Biochemist: The target is glyoxalase domain-containing protein 5 homolog from Dictyostelium discoideum: MFIDRLDHLVLTVSDIEKTCNFYENILGMKVITFGKDNERKALTFGNQKINLHKKGAEFEPKALLPTAGSADLCFITITPLHEVITELFQKNITIEEGPCERTGALSKPILSVYIRDPDYNLIEISNYK

The starting binder is a nanobody, numbered sequentially: DVQLVESGGGLVQPGGSLRLSCAASGFTSSLYSMGWFRQAPGKEREFIGSILLRNGNIFYAVSEKGRFTISRDNSKNTLYLQMNSLRPEDTAVYYCAAAGYGRGVGYQYWGQGTLVTVSS

Here is the predicted structure of the unmutated complex.
Amino acid sequence: MFIDRLDHLVLTVSDIEKTCNFYENILGMKVITFGKDNERKALTFGNQKINLHKKGAEFEPKALLPTAGSADLCFITITPLHEVITELFQKNITIEEGPCERTGALSKPILSVYIRDPDYNLIEISNYK
Amino acid sequence: DVQLVESGGGLVQPGGSLRLSCAASGFTSSLYSMGWFRQAPGKEREFIGSILLRNGNIFYAVSEKGRFTISRDNSKNTLYLQMNSLRPEDTAVYYCAAAGYGRGVGYQYWGQGTLVTVSS
Repeated sequence: MFIDRLDHLVLTVSDIEKTCNFYENILGMKVITFGKDNERKALTFGNQKINLHKKGAEFEPKALLPTAGSADLCFITITPLHEVITELFQKNITIEEGPCERTGALSKPILSVYIRDPDYNLIEISNYK
Repeated sequence: DVQLVESGGGLVQPGGSLRLSCAASGFTSSLYSMGWFRQAPGKEREFIGSILLRNGNIFYAVSEKGRFTISRDNSKNTLYLQMNSLRPEDTAVYYCAAAGYGRGVGYQYWGQGTLVTVSS
């Protein structure tokens, strides 16, 4: 067996519309609607997506313990980090940690800042060096 | 809860300096960031700069680079904004803001503001 990449993950959220607004307006992701009767929402970016489940109304099959606020996610951007920082503060998004160096999935250094999303998930926004 | 009280505003001539203070009280151990904003009449609130309380990292708005300096006292309960080379366009109400762990994605605590007027 050979796994090539992560295609998507599911994020359990307290409020679908609040999450969509945050990821679209702050992180520049695109909101799409899909599924039977167009009842599902996802966030798309690059060649990946995050499917959204409403806490307490998750679609089956689902995780054993779907939990809002349980995620720790790292996103890579080509936007220079100083521009990212300026944009975040102007939109009244606080930076909880950073800038700091971390090791990315390519075993290479990344420069990161950390923010929170509406369910208080930890969101790392990074540049590869 | 957290209370923020700004002081040090007033009338100053162009080219002058002022030091603003922000005293934080209440449950301040939950705070991770403090910052300064301003709002001129008829304009949107503008970010000036902020500090991360854990490590002292400071962020400045690009437009304010070089004239304004953020610092805090050793108790970490008071934030300062040193403003130099003031211009008439710096006239605004200056606000202190703070963010606490688990309280949301932005600054949740705001002071009442202190007026800075720069004119002859």

Structural biologist: All structures and outcomes here are computed predictions, with nothing measured in a lab.

Biochemist: The first round makes Y32L and L52F. The binder's Y32, in CDR1, hydrogen-bonds to target T94, and both it and L52, in CDR2, lie against target E96. Does this hurt or help predicted binding?

Structural biologist: It hurts predicted binding, so the starting design remains our reference. No reliable bound arrangement emerges, and the two effects can't be separated.

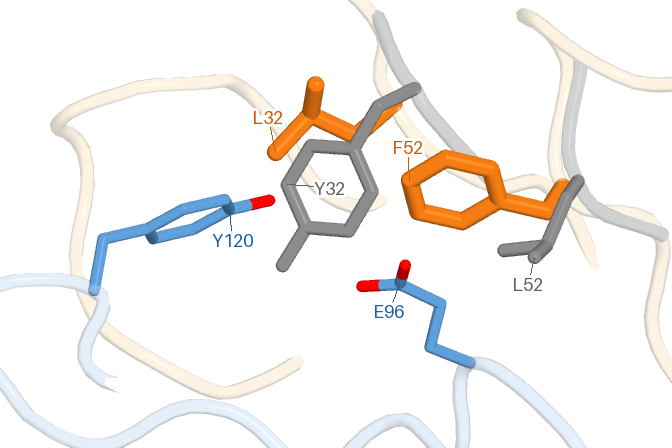
Y32L and L52F near target E96 and Y120, with the old binder overlaid on the new pose, old side chains gray, new ones orange and target residues blue. In every panel, a dashed line is a polar contact in that particular model; the discussion ignores those that don't recur across predictions.

Biochemist: How would Y32R with S50L alter the interaction? S50, in CDR2, rests against target F89.

Structural biologist: They would be expected to weaken it. The binder's placement becomes uncertain. Leucine may crowd F89, or arginine may suit the surface around target T94 poorly.

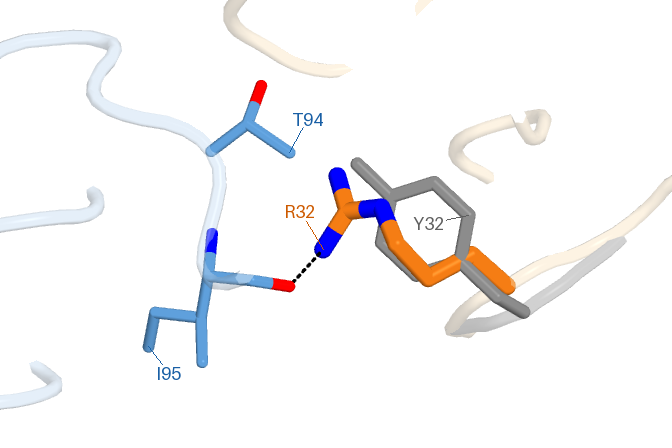
Y32R near target T94 and I95, with the old binder overlaid on the new pose.

Biochemist: In CDR3, R103 grazes target Y120, while V105 nestles against target F22, I93 and D117 and pairs backbones with T94. Are R103K and V105I predicted to bring stronger binding?

Structural biologist: No, predicted binding roughly matches the reference, which stays. I105 adds target R116, the binder's K103 and G104 make backbone hydrogen bonds to Y120, and its V62 meets target T86. Binder L52 loses its packing against E96, perhaps offsetting those gains.

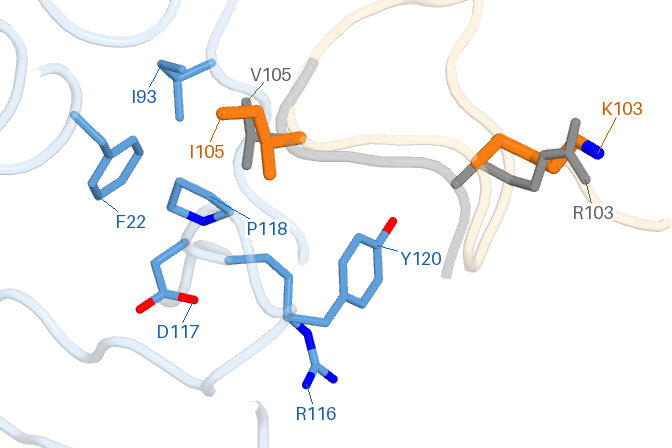
V105I and R103K with target F22, I93, R116, D117 and Y120.

Biochemist: Is L52S with V105L an upgrade? These replace the leucine beside target E96 and the valine against target F22 and I93.

Structural biologist: No, a predicted downgrade, without a dependable pose. Leucine is still hydrophobic but branches farther from the backbone than valine, so it may fit less well. Serine could also cost packing at 52.

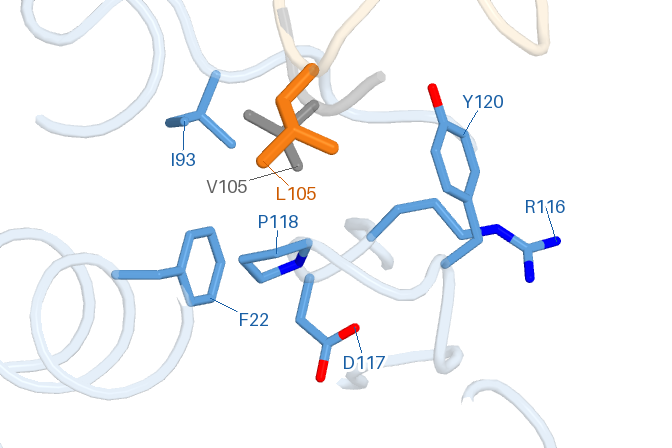
V105L among target F22, I93, R116 and D117.

Biochemist: After G102L and V105S, is the binder expected to attach better? Alongside that same valine, this replaces a CDR3 glycine whose backbone hydrogen-bonds to target Y120.

Structural biologist: No, it is predicted to attach less well. The new contacts are unclear, but serine would probably cover the hydrophobic patch poorly, and losing glycine might restrict the loop.

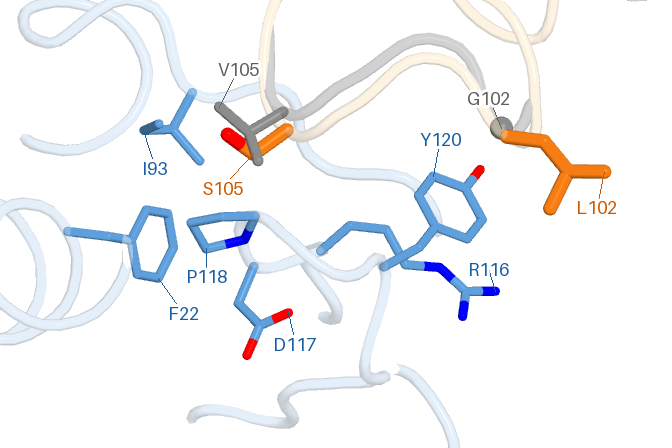
V105S and G102L with target F22, I93, D117 and Y120.

Biochemist: Next come R54K, where the CDR2 arginine just brushes target E97, and V105N at that hydrophobic patch. Do they hurt or help?

Structural biologist: They hurt in the prediction, leaving no convincing placement. A polar amide seems ill suited to target F22 and I93, though the lysine may contribute too.

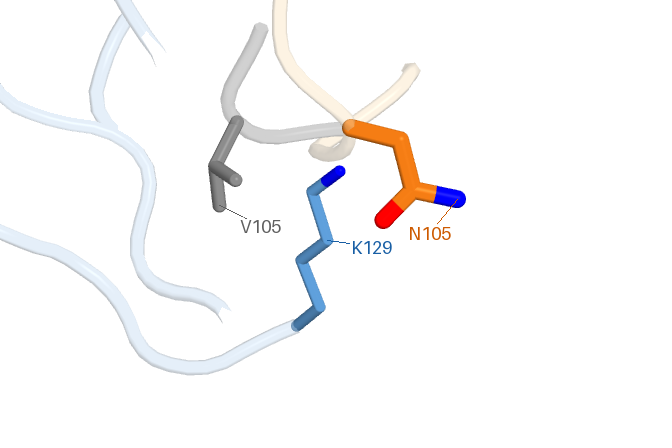
V105N and target K129, with the old binder overlaid on the new pose.

Biochemist: In CDR3, Y101 leans on target E96. Y107 lies against target F89 and T94, with a backbone hydrogen bond to N92. How would Y101R and Y107F affect the interaction?

Structural biologist: They would strengthen it, as modelled, and both enter the reference. F107 keeps those contacts and also packs against N92. R101 only skims target E96, E97 and Y120, and binder L52 loosens from E96. Phenylalanine may fit more snugly, or arginine's charge may complement the glutamates.

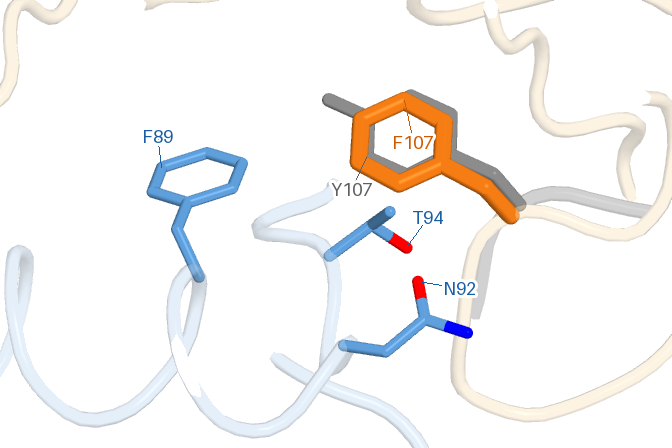
Y107F beside target F89, N92 and T94.

Biochemist: Are N57Q and F107W expected to give stronger binding than this new reference? N57, in CDR2, hydrogen-bonds to the backbone of target G98, and F107 has the contacts you just described.

Structural biologist: No, predicted binding weakens, and the pose is uncertain. Tryptophan may be too bulky beside target F89, or the longer glutamine may miss that hydrogen bond.

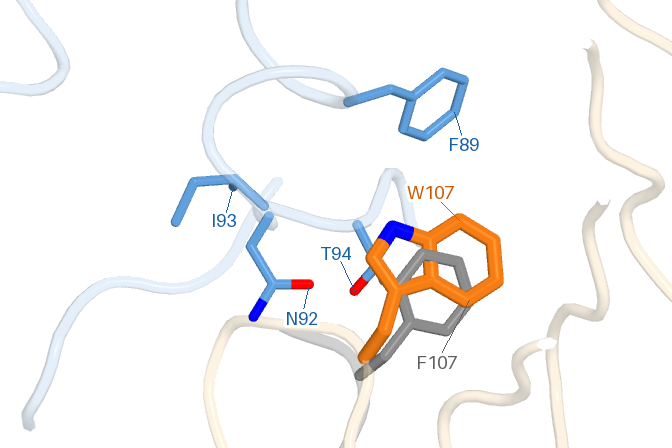
F107W beside target F89, N92, I93 and T94.

Biochemist: Is Y32I with V105I an upgrade? The tyrosine touches target T94 and E96, and the valine target F22, I93 and D117.

Structural biologist: More of a predicted sidegrade, so neither is kept. I32 makes no lasting contact, while I105 trades target D117 for R116. The backbone bond to target Y120 shifts from binder G102 to G104, and contacts with target G98 and I95 go as one with T86 appears. Y32 seems dispensable here, although I105 might be compensating.

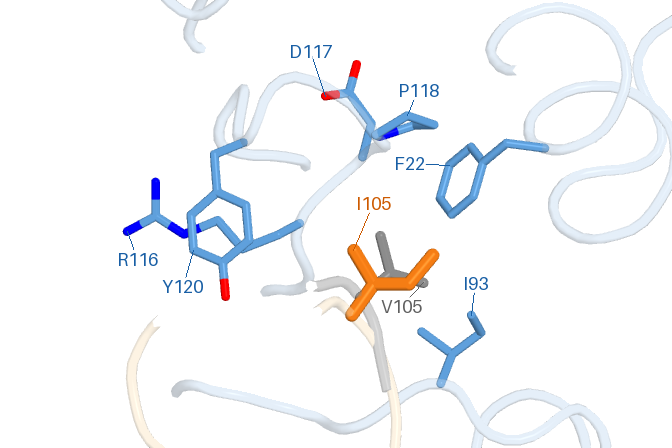
V105I among target F22, I93, R116 and D117.

Biochemist: The binder's G106 lightly touches target N92, I93 and T94, next to F107 on target F89. After G106H and F107Q, does the modelled binder attach better?

Structural biologist: No, it is predicted to attach far less well, with no trustworthy pose. Glutamine gives up the aromatic ring, and histidine may not fit where glycine sits.

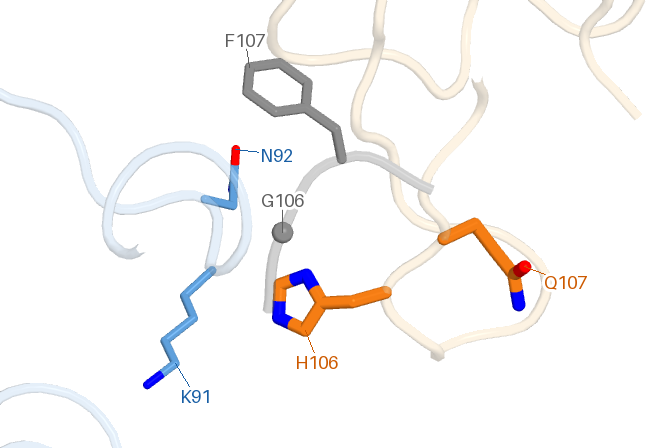
F107Q and G106H near target K91 and N92, with the old binder overlaid on the new pose.

Biochemist: Y32L and F107T replace two rings that both contact target T94. Does that hurt or help?

Structural biologist: It hurts predicted binding greatly. The contacts can't be read reliably, but threonine is probably too small and polar to replace a ring against target F89. Y32L may add to the loss.

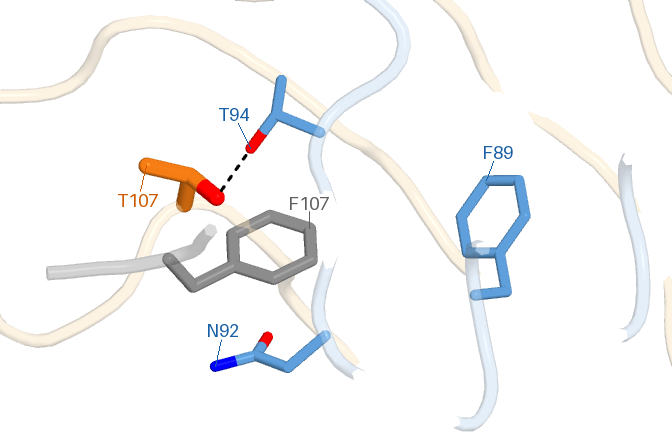
F107T beside target F89, N92 and T94.

Biochemist: What would N57Q with F107S do to the interaction? Again, the old residues meet target G98 and the surface around F89, respectively.

Structural biologist: They would weaken it sharply, by prediction, leaving no settled pose. The tryptophan round also carries N57Q and loses less, which suggests a large ring serves position 107 better than a small polar group.

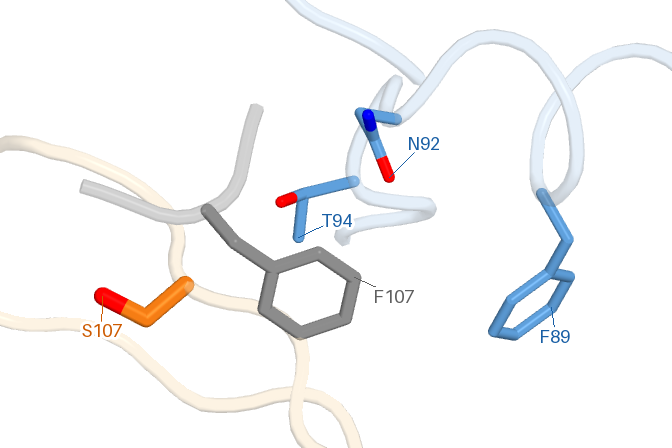
F107S beside target F89, N92 and T94.

Biochemist: Are V105R and F107Y predicted to bring stronger binding? They replace the valine against target F22 and I93 and the phenylalanine against target F89.

Structural biologist: No, computed binding weakens greatly, and no placement is convincing. Since the starting design accommodates tyrosine at 107, I suspect mainly the long, charged arginine on a hydrophobic patch, though it isn't tested alone.

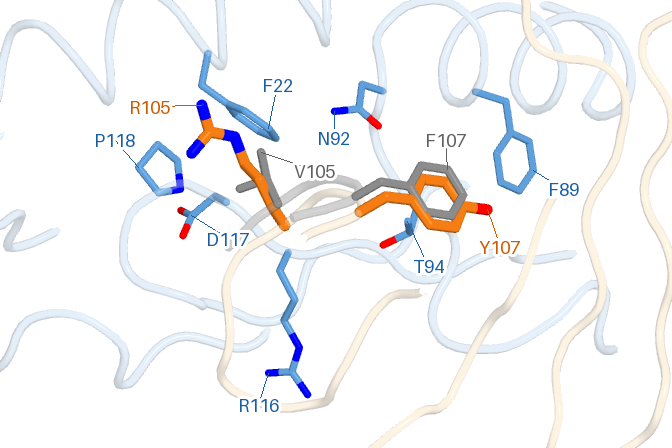
V105R and F107Y with target F22, F89, N92, T94 and R116.

Biochemist: Is L52F with V105I an upgrade? L52 now only grazes target I95, E96 and G98, while V105 still sits on its patch.

Structural biologist: Yes, a predicted upgrade, and both changes join the reference. I105 keeps valine's contacts and adds target R116, while F52 just brushes I95. Binder F59 moves from target I95 and P99 to H82 and T86, binder Y60 gains a backbone hydrogen bond to H82, and N57 loses its bond to G98. Earlier pairs containing V105I are neutral, so this shift toward the target's helix may matter, but neither change can take sole credit.

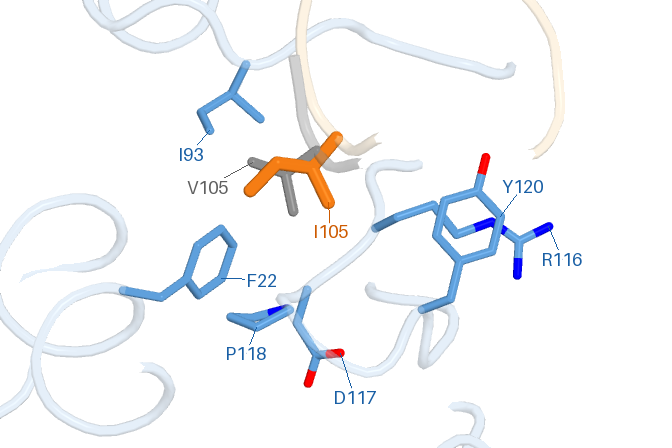
V105I among target F22, I93, R116 and D117.

Biochemist: S33, in CDR1, has slight contact with target F89, and N55, in CDR2, has no steady partner. After S33T and N55R, is the binder expected to attach better?

Structural biologist: Yes, it is predicted to attach better, and both are kept. T33 rests against target T94, and binder G104 gains a backbone hydrogen bond to target Y120. Threonine's extra methyl may improve packing. R55 finds no steady partner either, so contacts don't explain any part it plays.

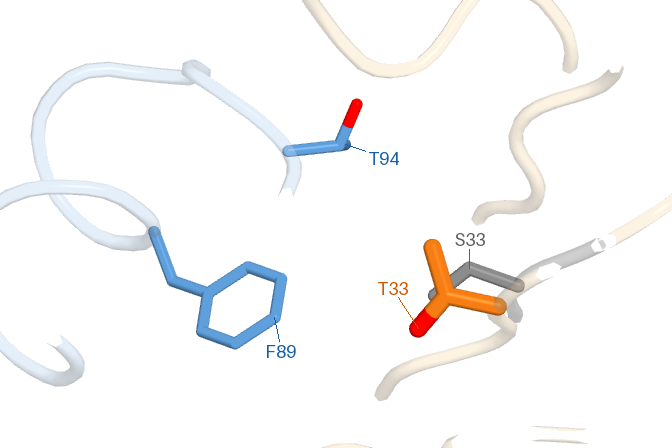
S33T beside target F89 and T94.

Biochemist: Which design is best overall?

Structural biologist: The one carrying S33T, L52F, N55R, Y101R, V105I and Y107F. Its predicted binding is far better than the start's, with moderate confidence in the interface: DVQLVESGGGLVQPGGSLRLSCAASGFTSSLYTMGWFRQAPGKEREFIGSIFLRRGNIFYAVSEKGRFTISRDNSKNTLYLQMNSLRPEDTAVYYCAAAGRGRGIGFQYWGQGTLVTVSS

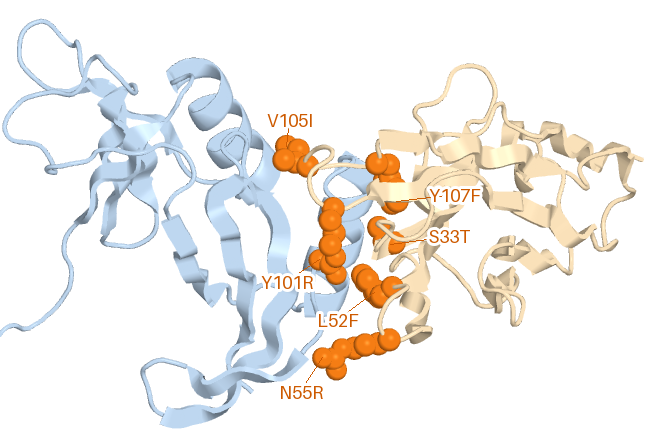
The final complex, with the target pale blue, the binder pale orange and side chains that differ from the start as orange spheres.

Biochemist: So what does this target want from a binder?

Structural biologist: The predictions favor a CDR3 that pairs its backbone with target T94, puts isoleucine or valine at 105 against target F22 and I93, and sets phenylalanine or tyrosine at 107 against target F89. In the final model, the binder's F37, F47, F52 and F59 also surround F89, its Y32 and T33 cover T94, and its R54 and R101 form salt bridges with target E97.

Because the changes come in pairs, individual preferences remain inferences. Still, the predictions argue against leucine or polar and charged residues at 105, and against tryptophan or, especially, a nonaromatic polar residue at 107. They also suggest keeping bulky side chains away from the CDR3 glycine positions 102 and 106.